# Mutations in a minibinder against a Vibrio VPA1267 family protein

Target sequence: MRRVQGGSMSNGLKEENIDKFRAWVSSVEGGLQGSEGAELNREIKSMLISMVYRGKLNRTEVAKAAGIGKSALTKNDVIVKDLEKFESSLRVIGILPKAVTSKPDQQIASTPKRNKSFTEIQRLETQLSRAQQEILVLKAKLERYRELEEVIAELGVL

Starting binder sequence: SKVQKAIDALQKIELNDAKSALLFAKVLAYILDKGIKISKKQFEQLKEIKERVQKENPDYFMRELVKRLFEKVEKRYKENN

Structure prediction before any mutation:
Amino acid sequence: MRRVQGGSMSNGLKEENIDKFRAWVSSVEGGLQGSEGAELNREIKSMLISMVYRGKLNRTEVAKAAGIGKSALTKNDVIVKDLEKFESSLRVIGILPKAVTSKPDQQIASTPKRNKSFTEIQRLETQLSRAQQEILVLKAKLERYRELEEVIAELGVL
Amino acid sequence: SKVQKAIDALQKIELNDAKSALLFAKVLAYILDKGIKISKKQFEQLKEIKERVQKENPDYFMRELVKRLFEKVEKRYKENN
């Protein structure tokens, strides 16, 4: 991901941490889609169970697993909400005991800015060109992953 | 074989993100779930891919997942050979 925002470094770190946390959750959930008896499902459940502390996922272990700072799990409102949602899903499948935590909703809402000068337009065009190149690189990587995904689909594990 | 096709495909990709590590984990789990006997060549290829994940992948959870699954594959391979 390229930094194209004019915001502060702390805002960029918060977004990076959100991206990392969500990537971790998505990967875990993708692995849990298998049947209850599959080795992948079993191993992921075992790893998650080892992270349980007092009815919740251990925040130190989650931070380590997701590759983010422990403070993000308490101070980043988006991550706090996403973690609570993830823990709720783990309670449904029996990895966590019944819900013992409720958290107030924490929300950040913002409206996109649309007022741009001509100089800002030129800067945005440069950023667009960079993003288009990155998309091309990512598409090539995705095609190689699609080949692997086709093979895995033939195995019957997707 | 399907396992060899999966190994060939894994050798073509970068293993530096959570999705790629998960794809490899799925192949390892398939071998375990189906009780597939792998050749010495396939075992060495899987070991090399596992070492790439351990070296290149920044995701601790995925590195540990791959490590645990590979250890089970390795144990079965050694018991069969």

All structures and binding outcomes described here are predictions from modelled target–binder complexes, not measurements.

## The binder's second and fourth helices

Trial 1 introduces L23I and K72R, and the modelled interaction gets weaker. In the starting binder, L23 rests against target L148, E149 and I152, while K72 forms salt bridges with target E39 and E43. Both mutations are conservative, yet the variant cannot be placed reliably, and neither can be singled out. The starting binder remains the parent sequence, the best design so far and the basis of the next trial.

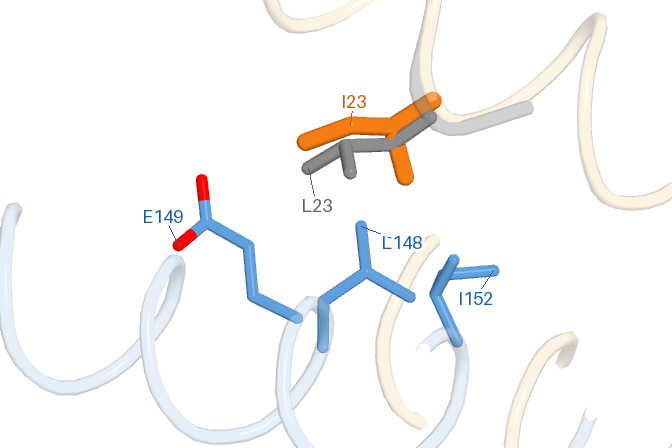
L23I beside target L148, E149 and I152, with the old side chain gray, the new one orange and target residues blue. Each close-up shows one of several predicted models, with close polar atoms joined by dashes; a bond that most other predictions lack is treated as absent in the text.

Trial 2 tests K72Y alone, which is predicted to be harmful and is not kept. Tyrosine cannot replace the lysine's salt bridges to target E39 and E43, and no dependable complex emerges. This acidic patch probably favors a positively charged partner.

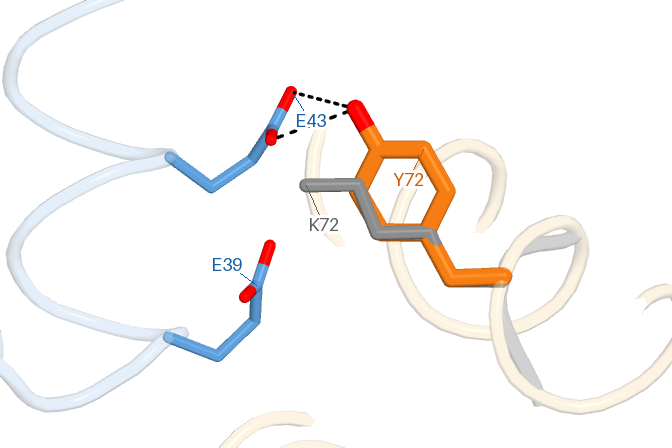
K72Y with target E39 and E43.

## Along the target's C-terminal helix

Trial 3 combines A6F, I13L and L22F, with a neutral predicted effect. Binder F6 reaches target V151, I152, L155 and V157, where alanine only grazed the surface. Binder L13 adds target R144 and L148 to its Y145 contact, and binder F22 trades target G30 for G31. Meanwhile, binder K26 loses target L40 and binder Y30 loses target L155, which may offset the gains. The parent sequence is unchanged.

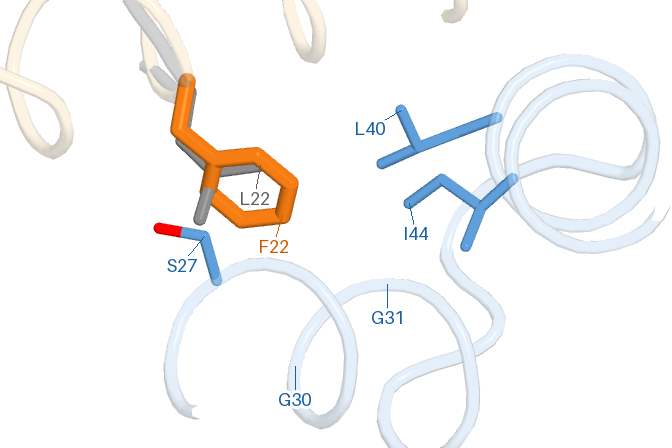
L22F among target S27, G30, G31, L40 and I44.

In trial 4, K2L, K19Y and L23S together are predicted to be harmless, but offer no gain and are not adopted. Binder L2 lies against target E154 and L155 without the lysine's hydrogen bond to the E154 backbone. Binder Y19 exchanges a salt bridge with target E149 for contact with Y145, and binder S23 still touches target L148 and I152. None of the original side chains appears indispensable in this combination.

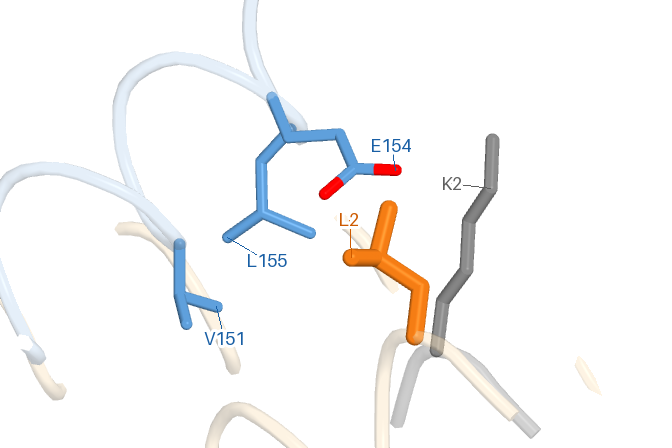
K2L near target V151, E154 and L155.

With I13L and A29E, trial 5 is expected to give a weaker binder and is set aside. Its binding pose is uncertain. In the parent sequence, I13 touches target Y145 and A29 sits against target E39 and L40. Because I13L was tolerated in trial 3, suspicion falls on A29E, which would put a larger, negative side chain beside the target's glutamate.

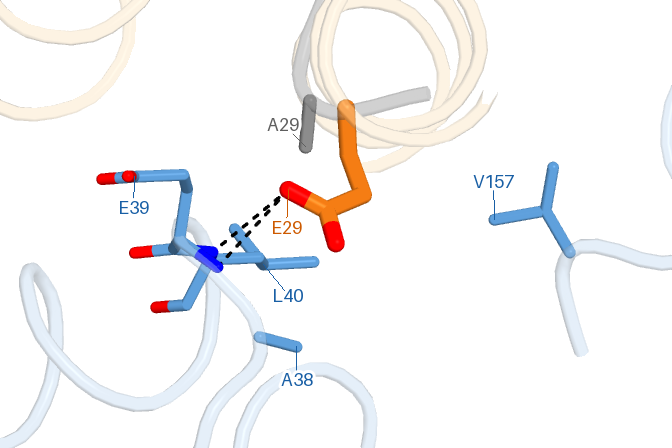
A29E with target A38, E39, L40 and V157.

Trial 6, K12N, leaves the modelled interaction about as strong as before. The salt bridge to target E147 gives way to a hydrogen bond between the binder's backbone and target R144. Either the bridge contributes little or the new bond compensates. The parent sequence keeps K12.

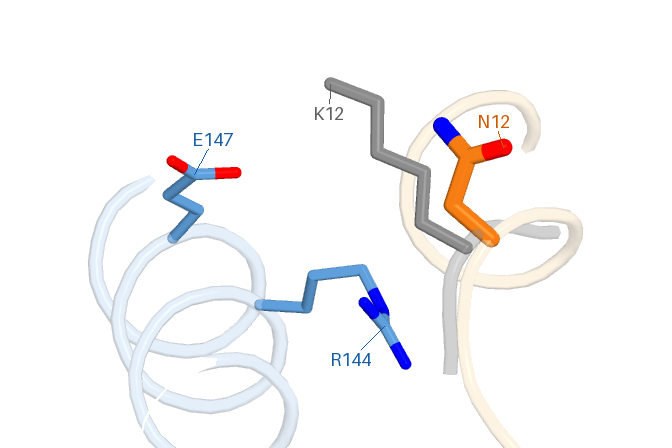
K12N next to target R144 and E147.

## Around target L40 and M47

Trial 7 makes the single mutation A29L, and the predicted effect is strongly negative. The alanine's contacts with target E39 and L40 give way to a complex with no well-defined pose. Leucine is uncharged, so size is a likely problem shared with A29E: there may be room for little more than a methyl group. A29 stays.

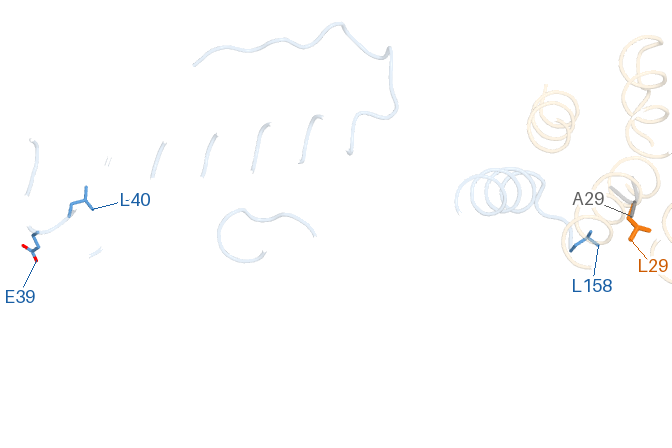
A29L beside target E39, L40 and L158.

Trial 8 pairs E64F with L69Y, and the variant is predicted to bind much more weakly. Binder E64 originally lies against target M47, and binder L69 against target E39 and E43. Aromatic rings could crowd either site, but the modelled pose is too uncertain to show which. Both mutations are dropped.

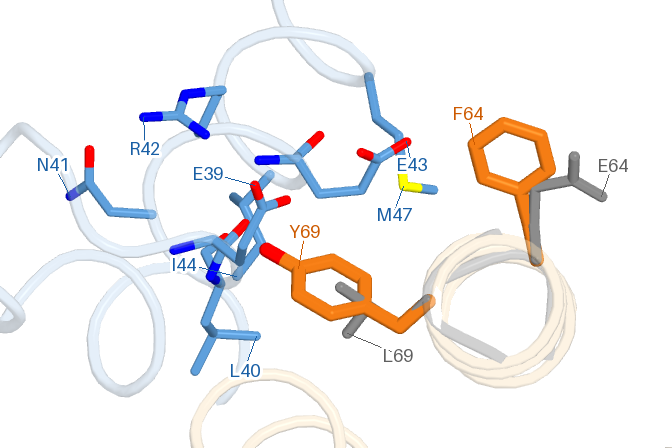
L69Y and E64F, laid onto the parent's pose, with target E39, L40, E43, I44 and M47.

A6L, L32Q and F61L make the modelled interaction far weaker in trial 9 and are discarded. No reliable pose is found. In the parent sequence, A6 makes only slight contact and L32 touches target E39, whereas F61 occupies a hydrophobic pocket of target W24, V28, M47, L48, M51 and A65. Leucine may fill that pocket poorly, although the accompanying mutations prevent a firm assignment.

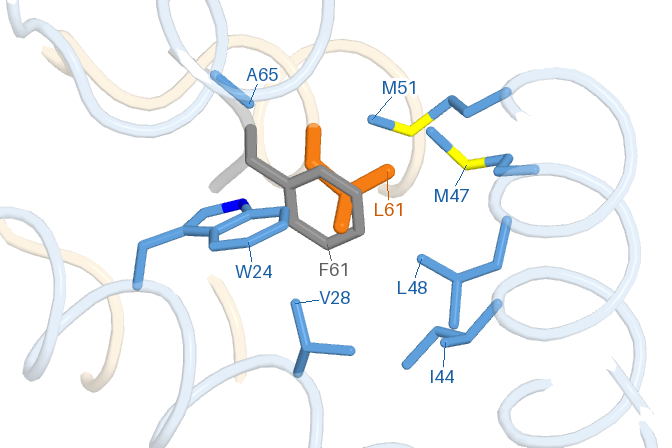
F61L among target W24, V28, I44, M47, L48, M51 and A65.

## The target's C-terminus and its helical pocket

Trial 10 introduces K26R and Y30L, and the modelled interaction gets stronger. Binder R26 keeps the lysine's contacts with target L40 and I152, gives up L158, and hydrogen-bonds to the backbone of target G30, an interaction well suited to its guanidinium group. Binder L30 retains target L155 and adds G156. Elsewhere, binder D17 gains a salt bridge to target K141 and a hydrogen bond to Y145, while binder E14 loses its backbone bond to that tyrosine. The two mutations, whose contributions cannot be separated, enter the parent sequence together.

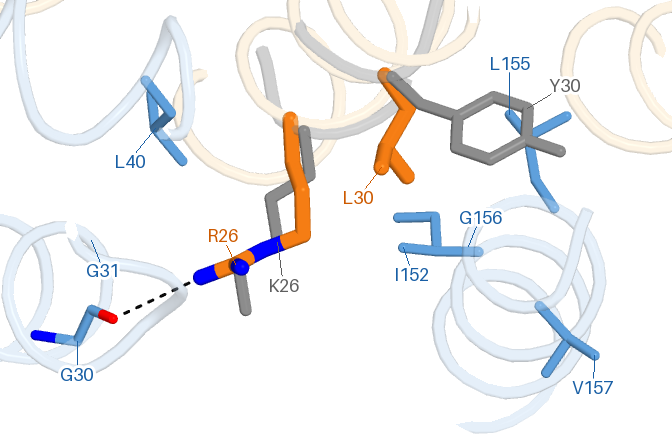
K26R and Y30L with target G30, L40, I152, L155 and G156.

Trial 11 tests F61S alone, and it is predicted to be very harmful. A small polar serine cannot fill the pocket between target W24, M47, M51 and their neighbors, and the model no longer settles on a pose. The result points to binder F61 as a hydrophobic anchor, and it is retained.

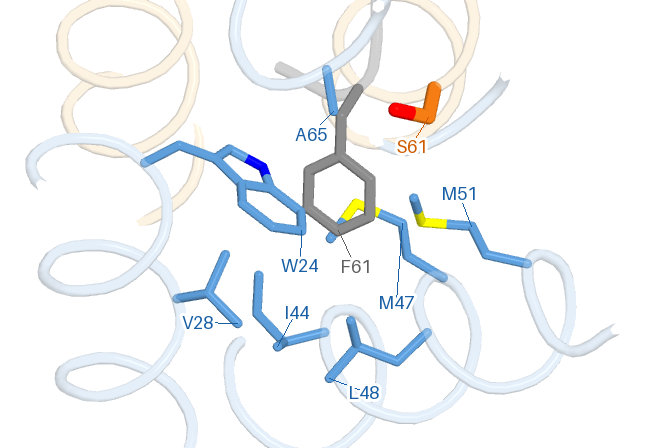
F61S with target W24, V28, I44, M47, L48, M51 and A65.

For K2I, in trial 12, the predicted effect is positive, and the mutation joins the parent sequence. Isoleucine keeps contact with target E154 and L155 and adds V151. The hydrogen bond to the E154 backbone disappears, as do the contacts of binder residues 2 and 36 with target L158. A nonpolar side chain plausibly suits the V151 and L155 surface. K2L brought no net gain in trial 4, however, so branching or the surrounding sequence may also matter.

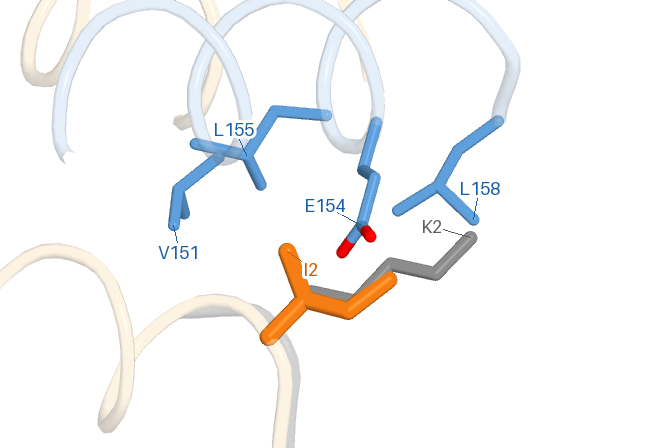
K2I against target V151, E154, L155 and L158.

Trial 13, with A29M and M62Y, yields what is expected to be a much weaker binder, and neither mutation is kept. Binder A29 had touched target E39 and L40, and binder M62 target S27, but the variant's placement is unresolved. M62Y may contribute, though the outcome again fits a shortage of space at binder position 29.

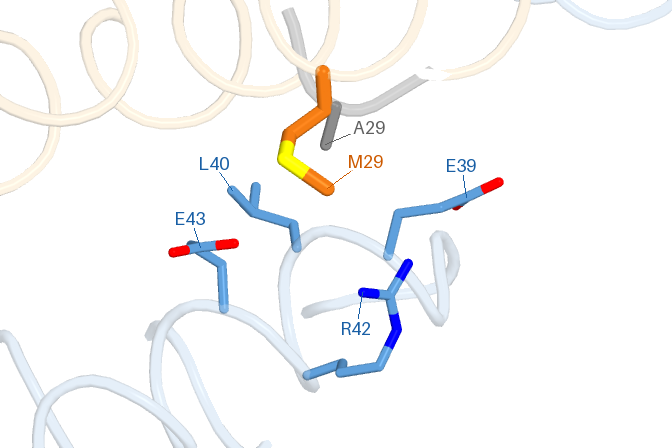
A29M near target E39, L40, R42 and E43.

## The binder's second helix and loops

Trial 14 combines V27T, K34A and D59N, and the variant is predicted to bind more tightly, in a shifted pose. Binder residue 27 moves from target I152 to L148. Binder residue 34 leaves target G156 and L158, losing a backbone hydrogen bond, and now meets R144 and Y145. Binder N59 hydrogen-bonds to the backbone of target A65, which the aspartate only brushed. Binder I2 also moves, from target E154 and L155 to Y145, L148 and E149. So broad a rearrangement cannot be credited to one mutation, and all three are carried forward.

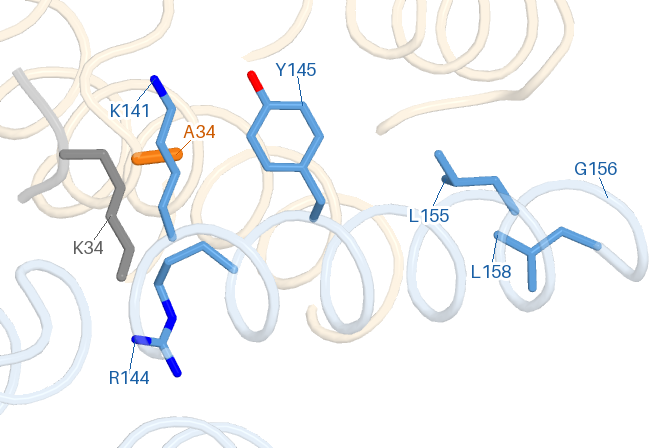
K34A with target K141, R144, Y145, L155, G156 and L158.

In trial 15, R26I, E64D and L69Y have a strongly negative predicted effect, so the parent sequence stands. They replace binder side chains that touch target L40 and V151 (R26), M47 (E64), and E39 and E43 (L69), and no trustworthy pose results. L69Y is shared with trial 8, making tyrosine there a suspect, but both trials also alter binder position 64.

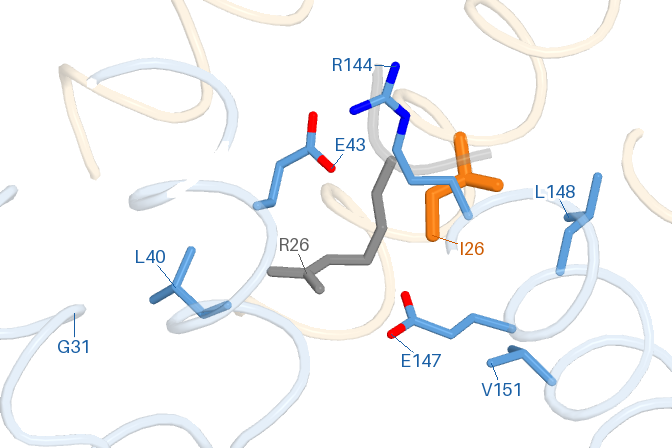
R26I among target G31, L40, E43, R144, E147, L148 and V151.

N57P, the only mutation in trial 16, is predicted to be helpful and becomes part of the parent sequence. Neither residue makes a lasting contact with the target at this loop position. Elsewhere, binder I13, A18 and L22 gain target L155, A23 and G30, respectively, while binder K19, L22 and T27 lose target L158, L40 and L148. These exchanges do not clearly explain the gain. Proline may stiffen the loop leading into the helix that carries binder F61.

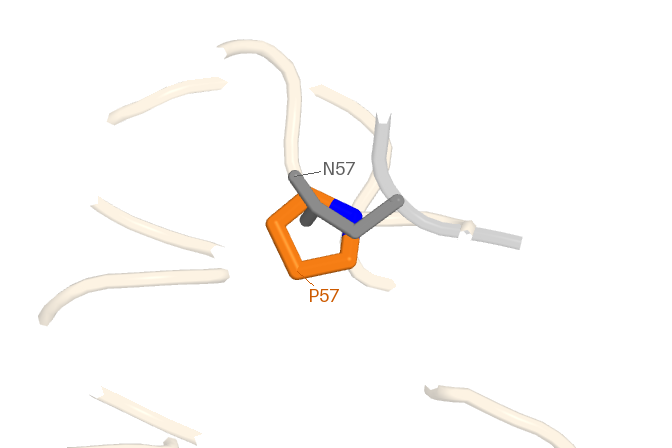
N57P, with no target residue close enough to be drawn.

## The surface from target E39 to M51

Trial 17 brings together L32E, I36N and F61D, and the modelled interaction gets much weaker, with no credible pose. L32E puts a negative charge beside target E39, and I36N replaces a nonpolar contact with target Y145. F61D would bury a carboxylate in the hydrophobic pocket. Given the F61S result, losing the ring could be enough to explain the outcome. None is retained.

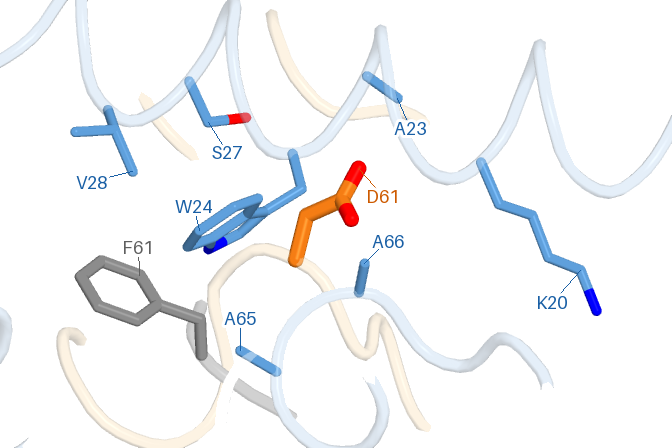
F61D, laid onto the parent's pose, with target A23, W24, S27, V28, A65 and A66.

After the charge reversal R68E in trial 18, the binder is predicted to bind far more weakly. Arginine lay against target E43 and M47 and formed a salt bridge with E43. Glutamate instead brings a like charge close to E43, and binder positions 68 and 64 both lose contact with M47. Repulsion and lost packing probably act together, and R68 stays.

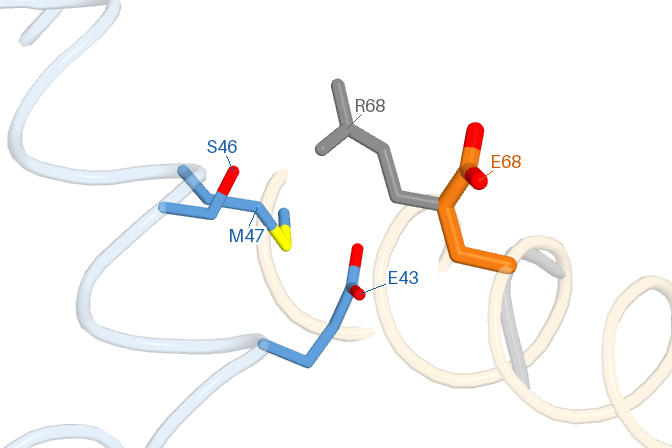
R68E beside target E43, S46 and M47.

Trial 19 introduces K5L, L32F and E64L, which together are expected to give a stronger binder and are adopted. Each position keeps its partner: binder L5 meets target I152, F32 meets target E39, and L64 meets target M47. Binder D33 loses target A38. With no new partners to explain the gain, a plausible reading is that leucines suit the nonpolar I152 and M47 better than charged residues do. No mutation is isolated here.

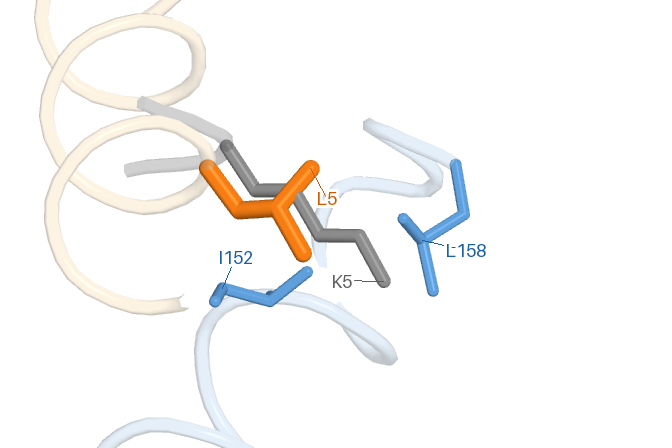
K5L with target I152 and L158.

## The resulting interface

The best design overall comes from trial 19 and carries K2I, K5L, K26R, V27T, Y30L, L32F, K34A, N57P, D59N and E64L. Its interface is modelled with confidence, and it is predicted to bind far more tightly than the starting binder.

Final binder sequence: SIVQLAIDALQKIELNDAKSALLFARTLALIFDAGIKISKKQFEQLKEIKERVQKEPPNYFMRLLVKRLFEKVEKRYKENN

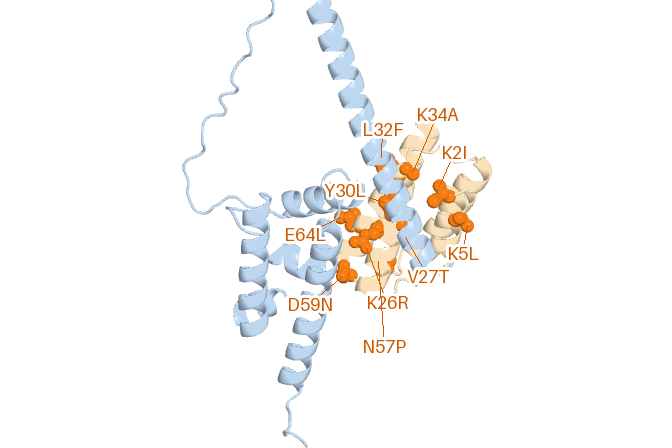
The whole final complex, with the target pale blue, the binder pale orange and side chains that differ from the start as orange spheres.

The predictions favor a large hydrophobic anchor, phenylalanine at binder position 61, in the pocket formed by target W24, V28, I44, M47, L48, M51 and A65. Binder L64 and L65 extend this nonpolar contact over target M47. Next to it, the acidic target residues E39 and E43 are best matched by binder R68 and K72, although charge may not be the whole story, since the variant containing K72R also has weaker predicted binding. Near target L40, the models favor a small alanine at binder position 29.

Along the target's C-terminal helix, the favored design presents nonpolar I2, L5 and L30 to the surface around target L148 and I152. It also has R26 bonded to the backbone of target G30, and a proline at binder position 57, away from the target. Of these, only isoleucine at 2 and proline at 57 show a predicted benefit as single mutations. The starting salt bridges of binder K12 and K19 appear dispensable.

The predictions argue against shrinking or charging the anchor at binder position 61, enlarging position 29, placing an acid at 68, or replacing K72 with tyrosine. Tyrosine at 69 also looks unfavorable, though it is seen only alongside other mutations.